Reading an antibody interface on a bacterial sulfur carrier protein

The target here is the sulfur carrier subunit of bacterial molybdopterin synthase, a small protein whose C-terminal tail ends in two glycines and carries sulfur for building the molybdenum cofactor. The binder is an antibody Fv, a heavy and a light variable domain. The structures are models and the binding outcomes are computed from them; nothing here has been measured in a lab.

Target sequence: MRVTVHLPGLLRADADGAAHVPVEVDDDARLRGVLDALTRRYPGLDRRIRDDRGVLRRYVNVFVGEDECRGIGGLDAPVPDGADVRLLPSVAGG

Starting design: VH: QVQLLQGGAGLLKPSETLSLTCAVYGGDVSKSKISWIRQPPGKGLEWIGEINGNVELYYNPSLESRISISVDTSKNQVFLRVRFVTAADTAVYFCSGDFYDIKENEGSLIWGQGTMVTVSS VL: DIVMTQSPLSLPVTPGEPASISCRSSQSLLQDDDFAYLVWYLQKPGQAPHLLIYLASERNSGVPGRFSGSGSGTDFTLKISRVEVEDVGVYYCMQATHDPPTFGQGTKLEIK

Computed backbone of the complex, before any changes:
């Protein structure tokens, strides 16, 4: 299935300036699989999104469609075919 | 436009439980990070804790044994409880929220107006 | 807890002149994602704080271009290129790299 990842301006330098990255994943893939495919193409993004244990960073929000992923399973969140996945670093820590 | 309206508080006696409400208008509490911050009169700011995505809770370790943060998604509200208050808990209490506008692909940080809490003897 | 030390604590300024506020942390704020989670807030008289700068140097939407943040590691600076009368209030830095997030003491900017 195909998923579009939307990158905020803060992350675009690590993706050769791309604002939108199409990603192809298995039909049963979860959010983790989408991020794995994204960071396989753009390795510099992984450290911005996940820590060295592969856990989503506290101050990074990921939206699957309109839902923030933590409310729908975190990295195990289901991702529908054709979904928009949006990465948004928190405006302020804390 | 997102707004955070605060309720609760007032004058408390030592050992009582402080209960504060942060009502969210124009946003969705379940899709946001909501934080509590307090400011003793004439002093600086102290971070109390936060809830992200209605799931992930973080508390200031200095307060962790006495506080709880909870959400009522049906009312679109976030709550702070501080148990066993003392005069040291006298402060203005703020909620703040990090809200994402998916349509505009941007975030915004909104603060409530603050609620004055006084703990007397 | 990480101690955040601001300097100066009081900053009288003539309108149109530049201003600079220093913030120093007791430990490095640089994370292994190469971000420093350092925030600047302004609290105008009688108001809640509002966000000026996040990630040490990123200007929040709607914040005038005369505000800029810089620094890394332990030393951070907020600069105002030309102070306006509406810039009066207390400026706070806050770190969110280490738990718990902690604030500096505040810098009161006043028109002299």
């Amino acid at each position: 299935m195909r998923v579009t990842v939307h990158l905020p301006g803060l992350l675009r330098a690590d993706a050769d300036g791309a604002a939108h990255v199409p990603v192809e994943v298995d039909d049963d893939a979860r959010l983790r699989g989408v991020l794995d495919a994204l960071t396989r193409r753009y390795p510099g993004l992984d450290r911005r999104i996940r820590d060295d244990r592969g856990v989503l960073r506290r101050y990074v929000n990921v939206f699957v469609g309109e839902d923030e992923c933590r409310g729908i399973g975190g990295l195990d969140a289901p991702v529908p075919d054709g979904a928009d996945v949006r990465l948004l670093p928190s405006v302020a820590g804390g | 436009q997102v707004q955070l309206l605060q309720g609760g508080a007032g004058l408390l006696k030592p050992s009582e439980t402080l209960s504060l409400t942060c009502a969210v208008y124009g946003g969705d509490v379940s899709k946001s990070k909501i934080s509590w911050i307090r400011q003793p009169p004439g002093k600086g700011l102290e971070w109390i804790g936060e809830i992200n995505g209605n799931v992930e809770l973080y508390y200031n370790p200095s307060l962790e044994s006495r506080i709880s943060i909870s959400v009522d998604t049906s009312k679109n509200q976030v709550f702070l409880r501080v148990r066993f208050v003392t005069a040291a808990d006298t402060a203005v209490y703020f909620c703040s929220g990090d809200f994402y506008d998916i349509k505009e692909n941007e975030g915004s940080l909104i603060w409530g107006q603050g609620t004055m809490v006084t703990v007397s003897s | 807890d990480i101690v955040m030390t601001q300097s100066p604590l009081s900053l009288p300024v003539t309108p149109g002149e530049p201003a600079s506020i220093s913030c120093r942390s007791s430990q490095s704020l640089l994370q292994d994602d190469d971000f420093a989670y350092l925030v600047w807030y302004l609290q105008k008289p009688g108001q809640a704080p509002h966000l000026l700068i996040y990630l040490a140097s990123e200007r929040n939407s709607g914040v005038p271009g005369r505000f800029s943040g810089s620094g890394s590691g332990t030393d951070f600076t907020l600069k105002i290129s030309r102070v306006e009368v509406e810039d009066v209030g207390v400026y706070y830095c806050m770190q969110a790299t280490h738990d718990p997030p902690t604030f500096g003491q505040g810098t009161k900017l006043e028109i002299k």

Residues are numbered straight along each chain, not by an antibody scheme.

In the starting model, the two chains share a surface that mixes arginines with greasy patches and ends in the glycine tail. On the heavy chain, K31 pairs with target D67, while E50 and E56 form salt bridges with target R58 and R70. Heavy Y100 and I102 lie over the strand residues F63 and R86, and heavy D98 hydrogen-bonds to S90 and to the backbone of V91. The light chain brings acids to target arginines: D32 and D33 to R57, D34 to R47, D99 to R58. Around them, light F35, Y37, L55 and A96 cover R48, Y59, L10 and G93. This design is the first reference.

The first variant carries heavy G53Q and light F35G, and it is a weaker predicted hit than the reference. Heavy Q53 only grazes target E68, much as the glycine did. Light F35 rested on target R48, and glycine leaves just a light touch on R57. The salt bridges from heavy K31 to D67 and heavy E56 to R70 also disappear. A likely reason is the loss of the phenylalanine's bulk together with those charge pairs, though the two mutations can't be separated. The reference stays.

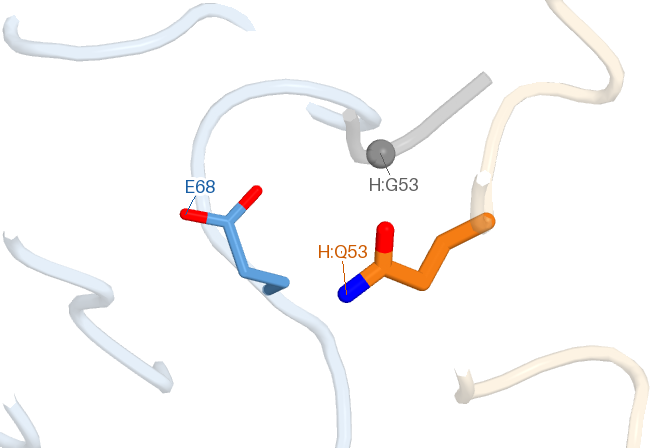
Heavy G53Q beside target E68, with the old side chain in gray, the new one in orange and the target residue in blue. Each close-up shows one of several predicted models, with close polar atoms joined by dashes; some don't hold up in repeat predictions, and the text doesn't count them.

Next come light D34P and light F35A, with a predicted loss of affinity. Light D34 had a salt bridge with target R47, and proline merely brushes R48. Light A35 is too small to cover R48 as phenylalanine did. Nearby, light D33 loses its backbone hydrogen bond to R48, and light A96 loses its own to Y59. The simplest inference is that this stretch of the light chain gives up both charge and bulk at once. The reference is unchanged.

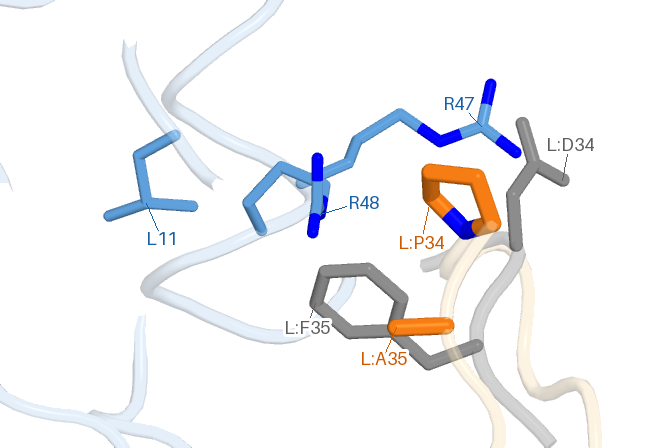
Light D34P and F35A near target L11, R47 and R48.

Another variant combines heavy K33A, V55G, Y100V and G107T, and its predicted change in binding is a decrease. Heavy K33 hydrogen-bonded to target S90, which alanine's side chain cannot do. Heavy V100 still reaches F63 and L88 but no longer covers R86. Heavy T107 gains contact with V91, and heavy G55 loses the light touch valine had on R70 and G71. The smaller, less polar side chains probably cost more than T107 adds, but no single mutation can be blamed. The reference carries on.

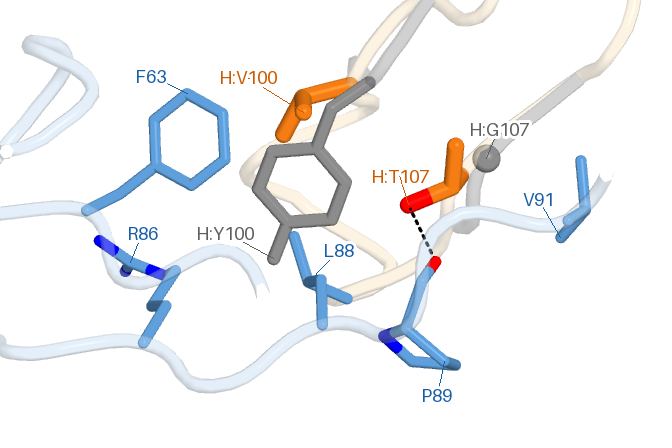
Heavy Y100V and G107T near target F63, R86, L88, P89 and V91.

Heavy G107Q and light D99Q, made together, lower predicted binding. Heavy Q107 settles against target V91, where glycine had made only light contact. On the light chain, D99 formed a salt bridge with R58, and glutamine keeps touching that arginine without the charge. Losing a negative charge opposite an arginine is a plausible cause, though the pair was not split. The reference holds.

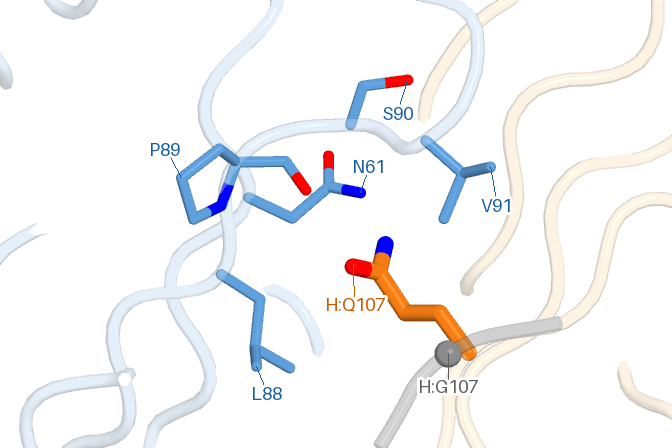
Heavy G107Q near target N61, L88, P89, S90 and V91.

In the following variant, heavy E56F joins light L55M, D99S and P101I. According to the prediction, the set makes the binder worse at holding the target. Heavy F56 and light S99 each touch their arginines, R70 and R58, only lightly, where the acids had made salt bridges. Light M55 has a looser hold on L10 than leucine had, and light I101 shifts from G94 to G93. Two lost charge pairs fit the result best, without proving which mutation matters. None is kept.

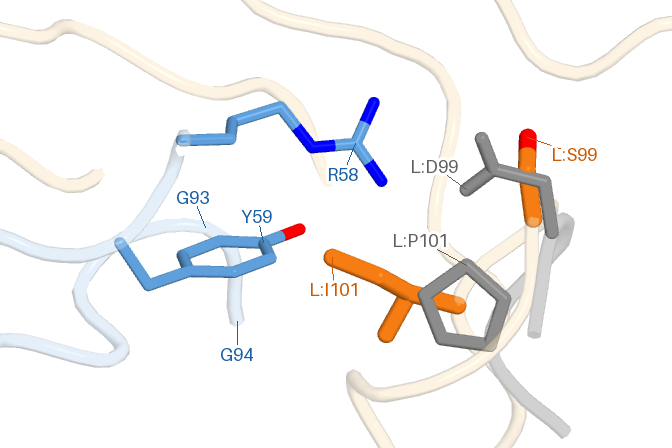
Light P101I and D99S near target R58, Y59, G93 and G94.

Heavy D98N and heavy E106T give a stronger predicted hit than the reference. Heavy N98 keeps the hydrogen bond to target S90 but drops the one to the backbone of V91. Heavy T106 now touches L88 lightly, where glutamate made no steady contact. The contact list alone does not explain the gain; one possibility is that two fewer negative charges suit this largely uncharged part of the target. Both mutations are carried forward into a new reference.

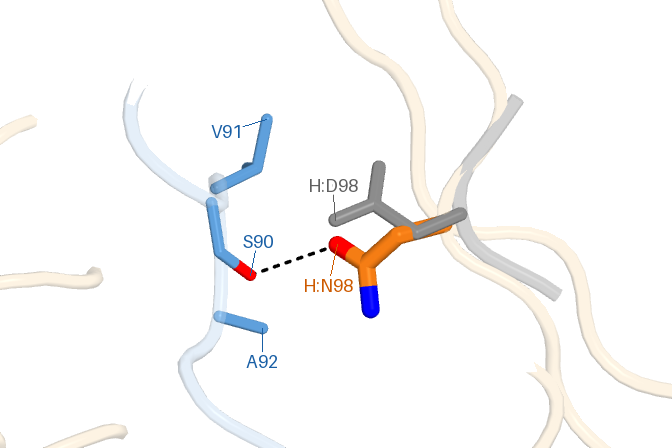
Heavy D98N near target S90, V91 and A92.

On that background, the variant with heavy K31R, heavy G107N, light D32N and light Y54R has a large predicted loss of affinity. Heavy R31 reproduces the lysine's contacts with target E66 and D67, and heavy N107 even adds some, to L88 and the backbone of P89. Light N32, however, has no charge to pair with R57, and the salt bridge between light D34 and R47 goes too. Light R54 still lies on V91. Weakened charge pairing on the light chain is the likeliest reason, but the mutations came as a group. The reference remains.

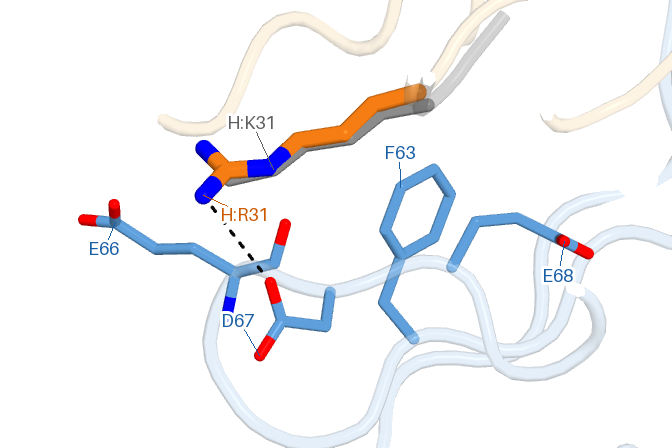
Heavy K31R near target F63, E66, D67 and E68.

For heavy L109Q with light D34G, the predicted change in binding is an increase. That is hard to read from the contacts. Heavy L109 had covered target A92, and glutamine only skims G94. Light D34 had its salt bridge with R47, and glycine leaves a light touch on R47 and R48. Both positions lose contact, so the model offers no clear reason for the gain, nor does it say which mutation brings it. Both are kept, and the reference now has heavy Q109 and light G34.

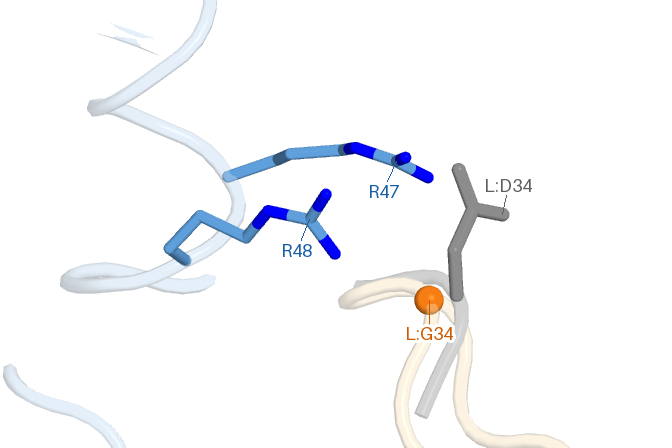
Light D34G near target R47 and R48.

Heavy K33F, N52D, S96T and N105K together lower predicted binding. In this reference, heavy K33 sits loosely among target Y59, S90, A92, G93 and G94; phenylalanine turns to N61 and R70 instead. Heavy D52 touches R58 and R70 only lightly, heavy T96 makes no steady contact, and heavy K105 loses asparagine's light touch on L88. The light A96 backbone hydrogen bond to Y59 is also lost. An aromatic ring may suit this polar pocket less well than lysine, but the evidence is shared among four mutations. The reference stays.

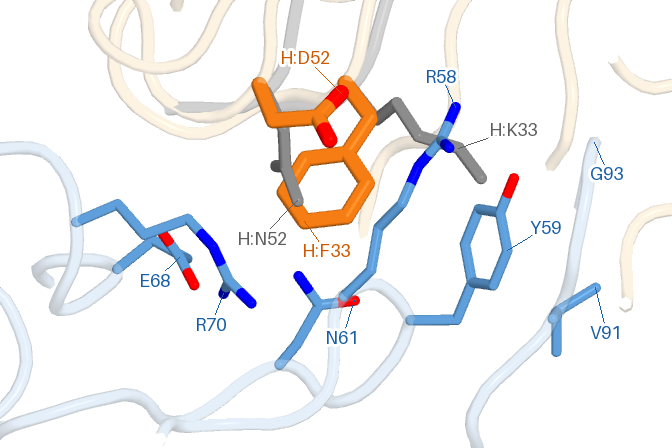
Heavy K33F and N52D near target R58, Y59, N61, E68, R70, V91 and G93.

The variant with heavy G53L and N54Y is, by the prediction, worse at holding the target. Heavy L53 gains real contact with target E68 and R70, while heavy Y54, like the asparagine before it, finds no steady partner. Meanwhile heavy K31 lies less closely on E66 and D67, and heavy E56 on R70. Leucine offers nothing polar to these charged residues, which may be why the added contact does not pay. Neither mutation is kept.

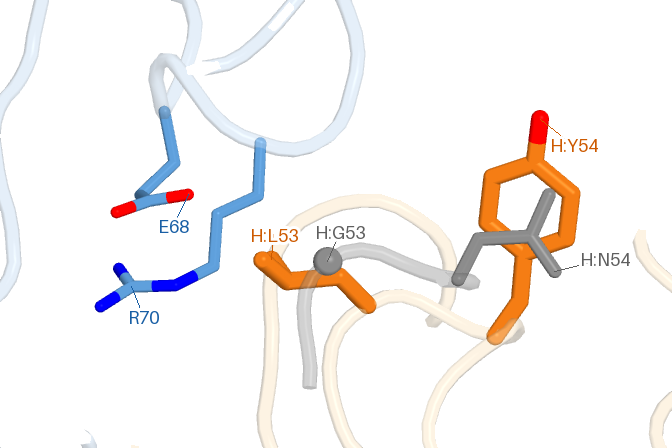
Heavy G53L and N54Y near target E68 and R70.

With heavy K31Q, E56D, I102L and N105V, the binder becomes a stronger predicted hit than the reference. Heavy Q31 gives up the salt bridge with target D67 but hydrogen-bonds to its side chain and to the backbone of E68, and also lies on F63. Heavy D56 keeps the salt bridge with R70. Heavy L102 covers F63, E66 and R86 and adds a backbone hydrogen bond to R86, while heavy V105 meets P8 and L88. Greasy side chains against greasy target residues are a sensible part of the explanation, though the credit can't be divided. All four are carried forward.

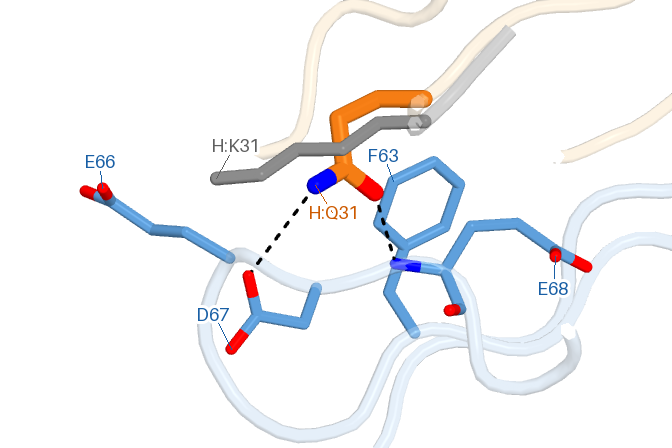
Heavy K31Q near target F63, E66, D67 and E68.

Heavy S30K and heavy G53L, tried on this new reference, bring a predicted loss of affinity. Heavy K30 makes no steady contact, just like the serine. Heavy L53 lies against target E68 and R70, but heavy Q31 next door loses its contact with F63 and its hydrogen bond to D67. The likeliest reading is that the new bulk or charge disturbs the glutamine; which of the two does so is not shown. The reference is unchanged.

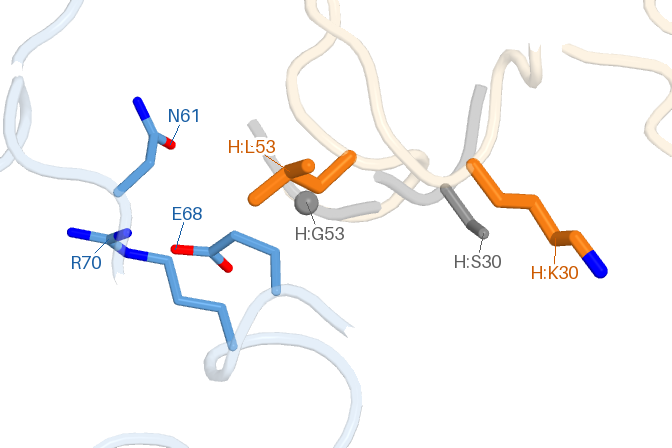
Heavy G53L and S30K near target N61, E68 and R70.

The variant carrying heavy Y58F, heavy V105A, light F35G and light Y37P shows a large predicted decrease in binding. Heavy F58 still lies on target R58. Heavy A105 keeps only a slight touch on L88 and loses P8. On the light chain, G35 no longer covers L10 and R48, and P37 no longer meets Y59. Light Q31 moves onto Y59, which evidently does not make up for it. The shared theme is lost greasy and aromatic surface, spread over several positions. The reference holds.

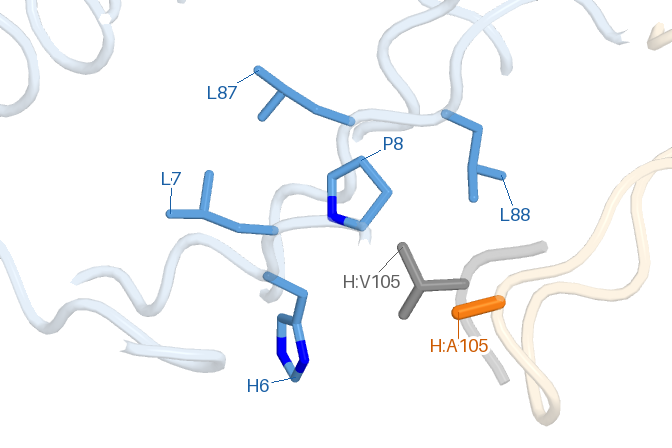
Heavy V105A near target H6, L7, P8, L87 and L88.

Heavy D56F and heavy S96E lower predicted binding. Heavy F56 still rests on target R70, but the salt bridge is gone, while heavy E96 touches G94 as lightly as serine did. Since the contacts at 96 hardly change, the lost charge pair at 56 is the more plausible cause, though S96E also adds a charge near the tail. The reference keeps D56.

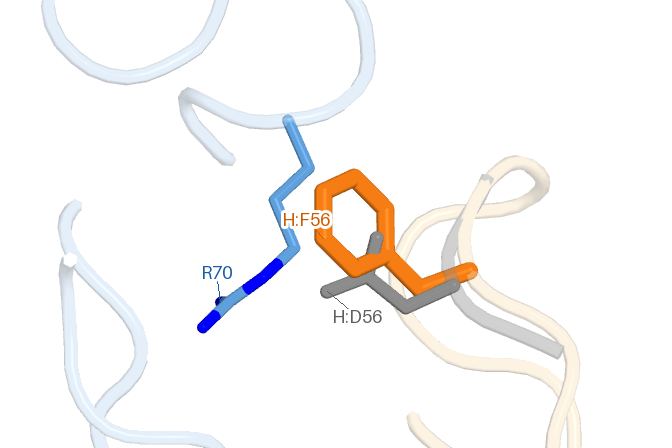
Heavy D56F near target R70.

Next, heavy Y58F is grouped with light D32Y, Y37L and D99G. According to the prediction, this makes the binder far worse at holding the target. Light Y32 finds new partners in target D51 and D52, including their backbones, but its salt bridge with R57 is lost; light D33 picks one up instead. Light G99 leaves R58 without its acid, and light A96 comes away from Y59. Heavy F58 and light L37 keep their main contacts. The loss of D99's charge is a likely contributor, not a proven one. None is carried forward.

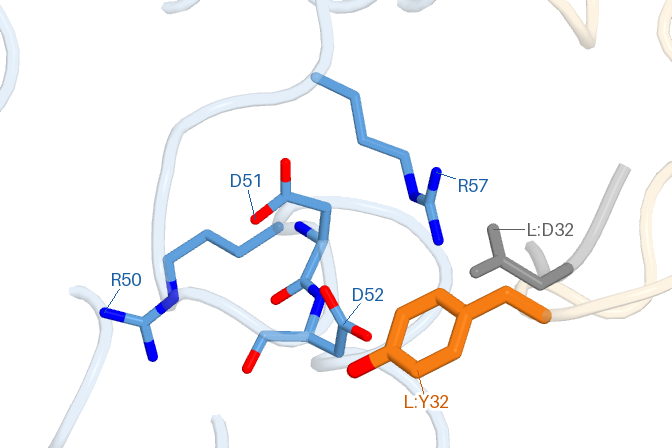
Light D32Y near target R50, D51, D52 and R57.

Heavy G107I with light E58Y is a predicted hit comparable to the reference. Heavy I107 lies on target L88 and V91, and light Y58 reaches L10, so both gain greasy contact. Light V39 loses its contact with A92, which may offset some of that. With no predicted gain, the reference keeps G107 and E58.

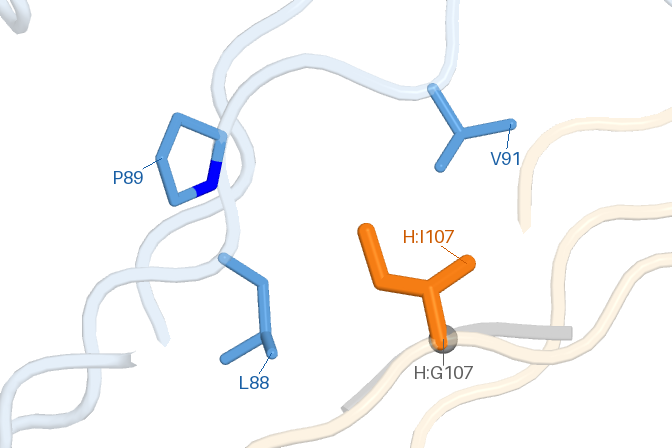
Heavy G107I near target L88, P89 and V91.

Heavy S96D and S108G, combined with light G34E and D99T, give a predicted loss of affinity. Light E34 forms a salt bridge with target R47 and a backbone hydrogen bond to R48, so on paper this position improves. Light T99, though, has only a hydrogen bond to R58 where aspartate had a salt bridge, and light A96 leaves Y59 for the backbone of R58. Heavy D96 loses a light touch on G94, and heavy G108 changes little. The weaker pairing at R58 may outweigh the new one at R47. The reference stays.

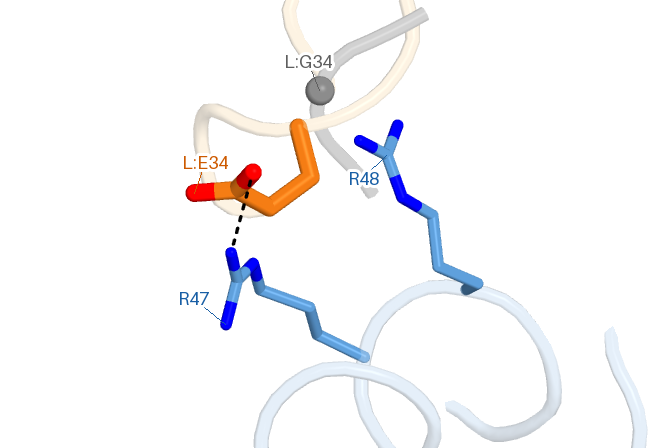
Light G34E near target R47 and R48.

For heavy L102Q and light D33I, the predicted change in binding is a large decrease. Heavy Q102 keeps its backbone hydrogen bond to target R86 and gains one to the backbone of E66, but leaves F63 and no longer covers R86. Light I33 loses the backbone hydrogen bond to R48 and settles for light contact with R57. Polar glutamine is a poor match for F63, and isoleucine has no charge to offer R57; either could drive the drop. Neither is kept.

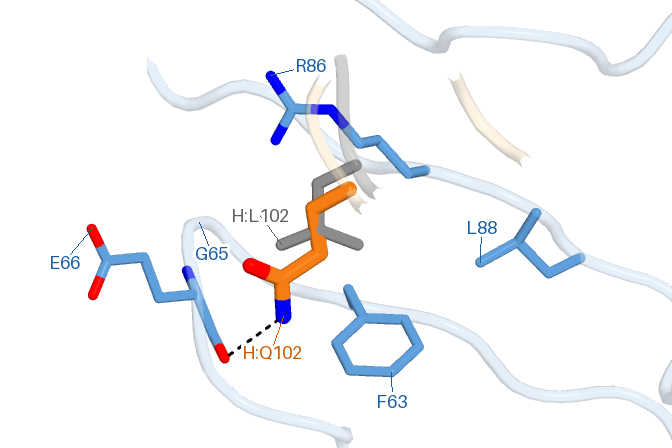
Heavy L102Q near target F63, G65, E66, R86 and L88.

That closes the series. The best design is the reference built from heavy K31Q, E56D, D98N, I102L, N105V, E106T and L109Q with light D34G. It is predicted to bind far better than the starting design, and its modelled interface is a confident one.

Final design: VH: QVQLLQGGAGLLKPSETLSLTCAVYGGDVSQSKISWIRQPPGKGLEWIGEINGNVDLYYNPSLESRISISVDTSKNQVFLRVRFVTAADTAVYFCSGNFYDLKEVTGSQIWGQGTMVTVSS VL: DIVMTQSPLSLPVTPGEPASISCRSSQSLLQDDGFAYLVWYLQKPGQAPHLLIYLASERNSGVPGRFSGSGSGTDFTLKISRVEVEDVGVYYCMQATHDPPTFGQGTKLEIK

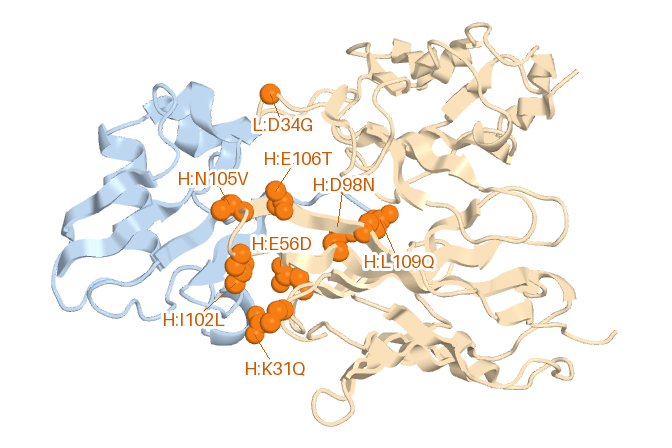
The whole final complex, target in pale blue and binder in pale orange, with the side chains that differ from the start shown as orange spheres.

What does this target want from a binder? The predictions favor acids opposite its arginines. Heavy 56 should be aspartate or glutamate, facing R70; both phenylalanine variants there fared worse. Light 99 should stay aspartate, facing R58, since glutamine, serine, glycine and threonine all came in weaker sets. Light D32 and D33 look worth keeping near R57 and R48. An acid is not always the answer, though: at light 34, glycine arrived with a gain, and glutamate with a loss despite its salt bridge to R47.

The greasy patches want matching side chains. Heavy 102 favors leucine over F63 and R86, and heavy 105 favors valine against P8 and L88. Light F35 should keep its bulk over L10 and R48, and light Y37 its ring on Y59. Heavy Y100 belongs on F63 and L88.

Polar spots need a lighter hand. Glutamine at heavy 31 and asparagine at heavy 98 both came with predicted gains, and lysine at heavy 33 outdid alanine and phenylalanine. Heavy 53 is best left as glycine, because glutamine and leucine there came only with losses. Heavy 107 gained contacts with every replacement but never a predicted improvement.

Most of these mutations were tried in groups, so each lesson is a lean, not a proof. The safest habit is to avoid trading a charge pair or a well-buried ring for extra contact elsewhere.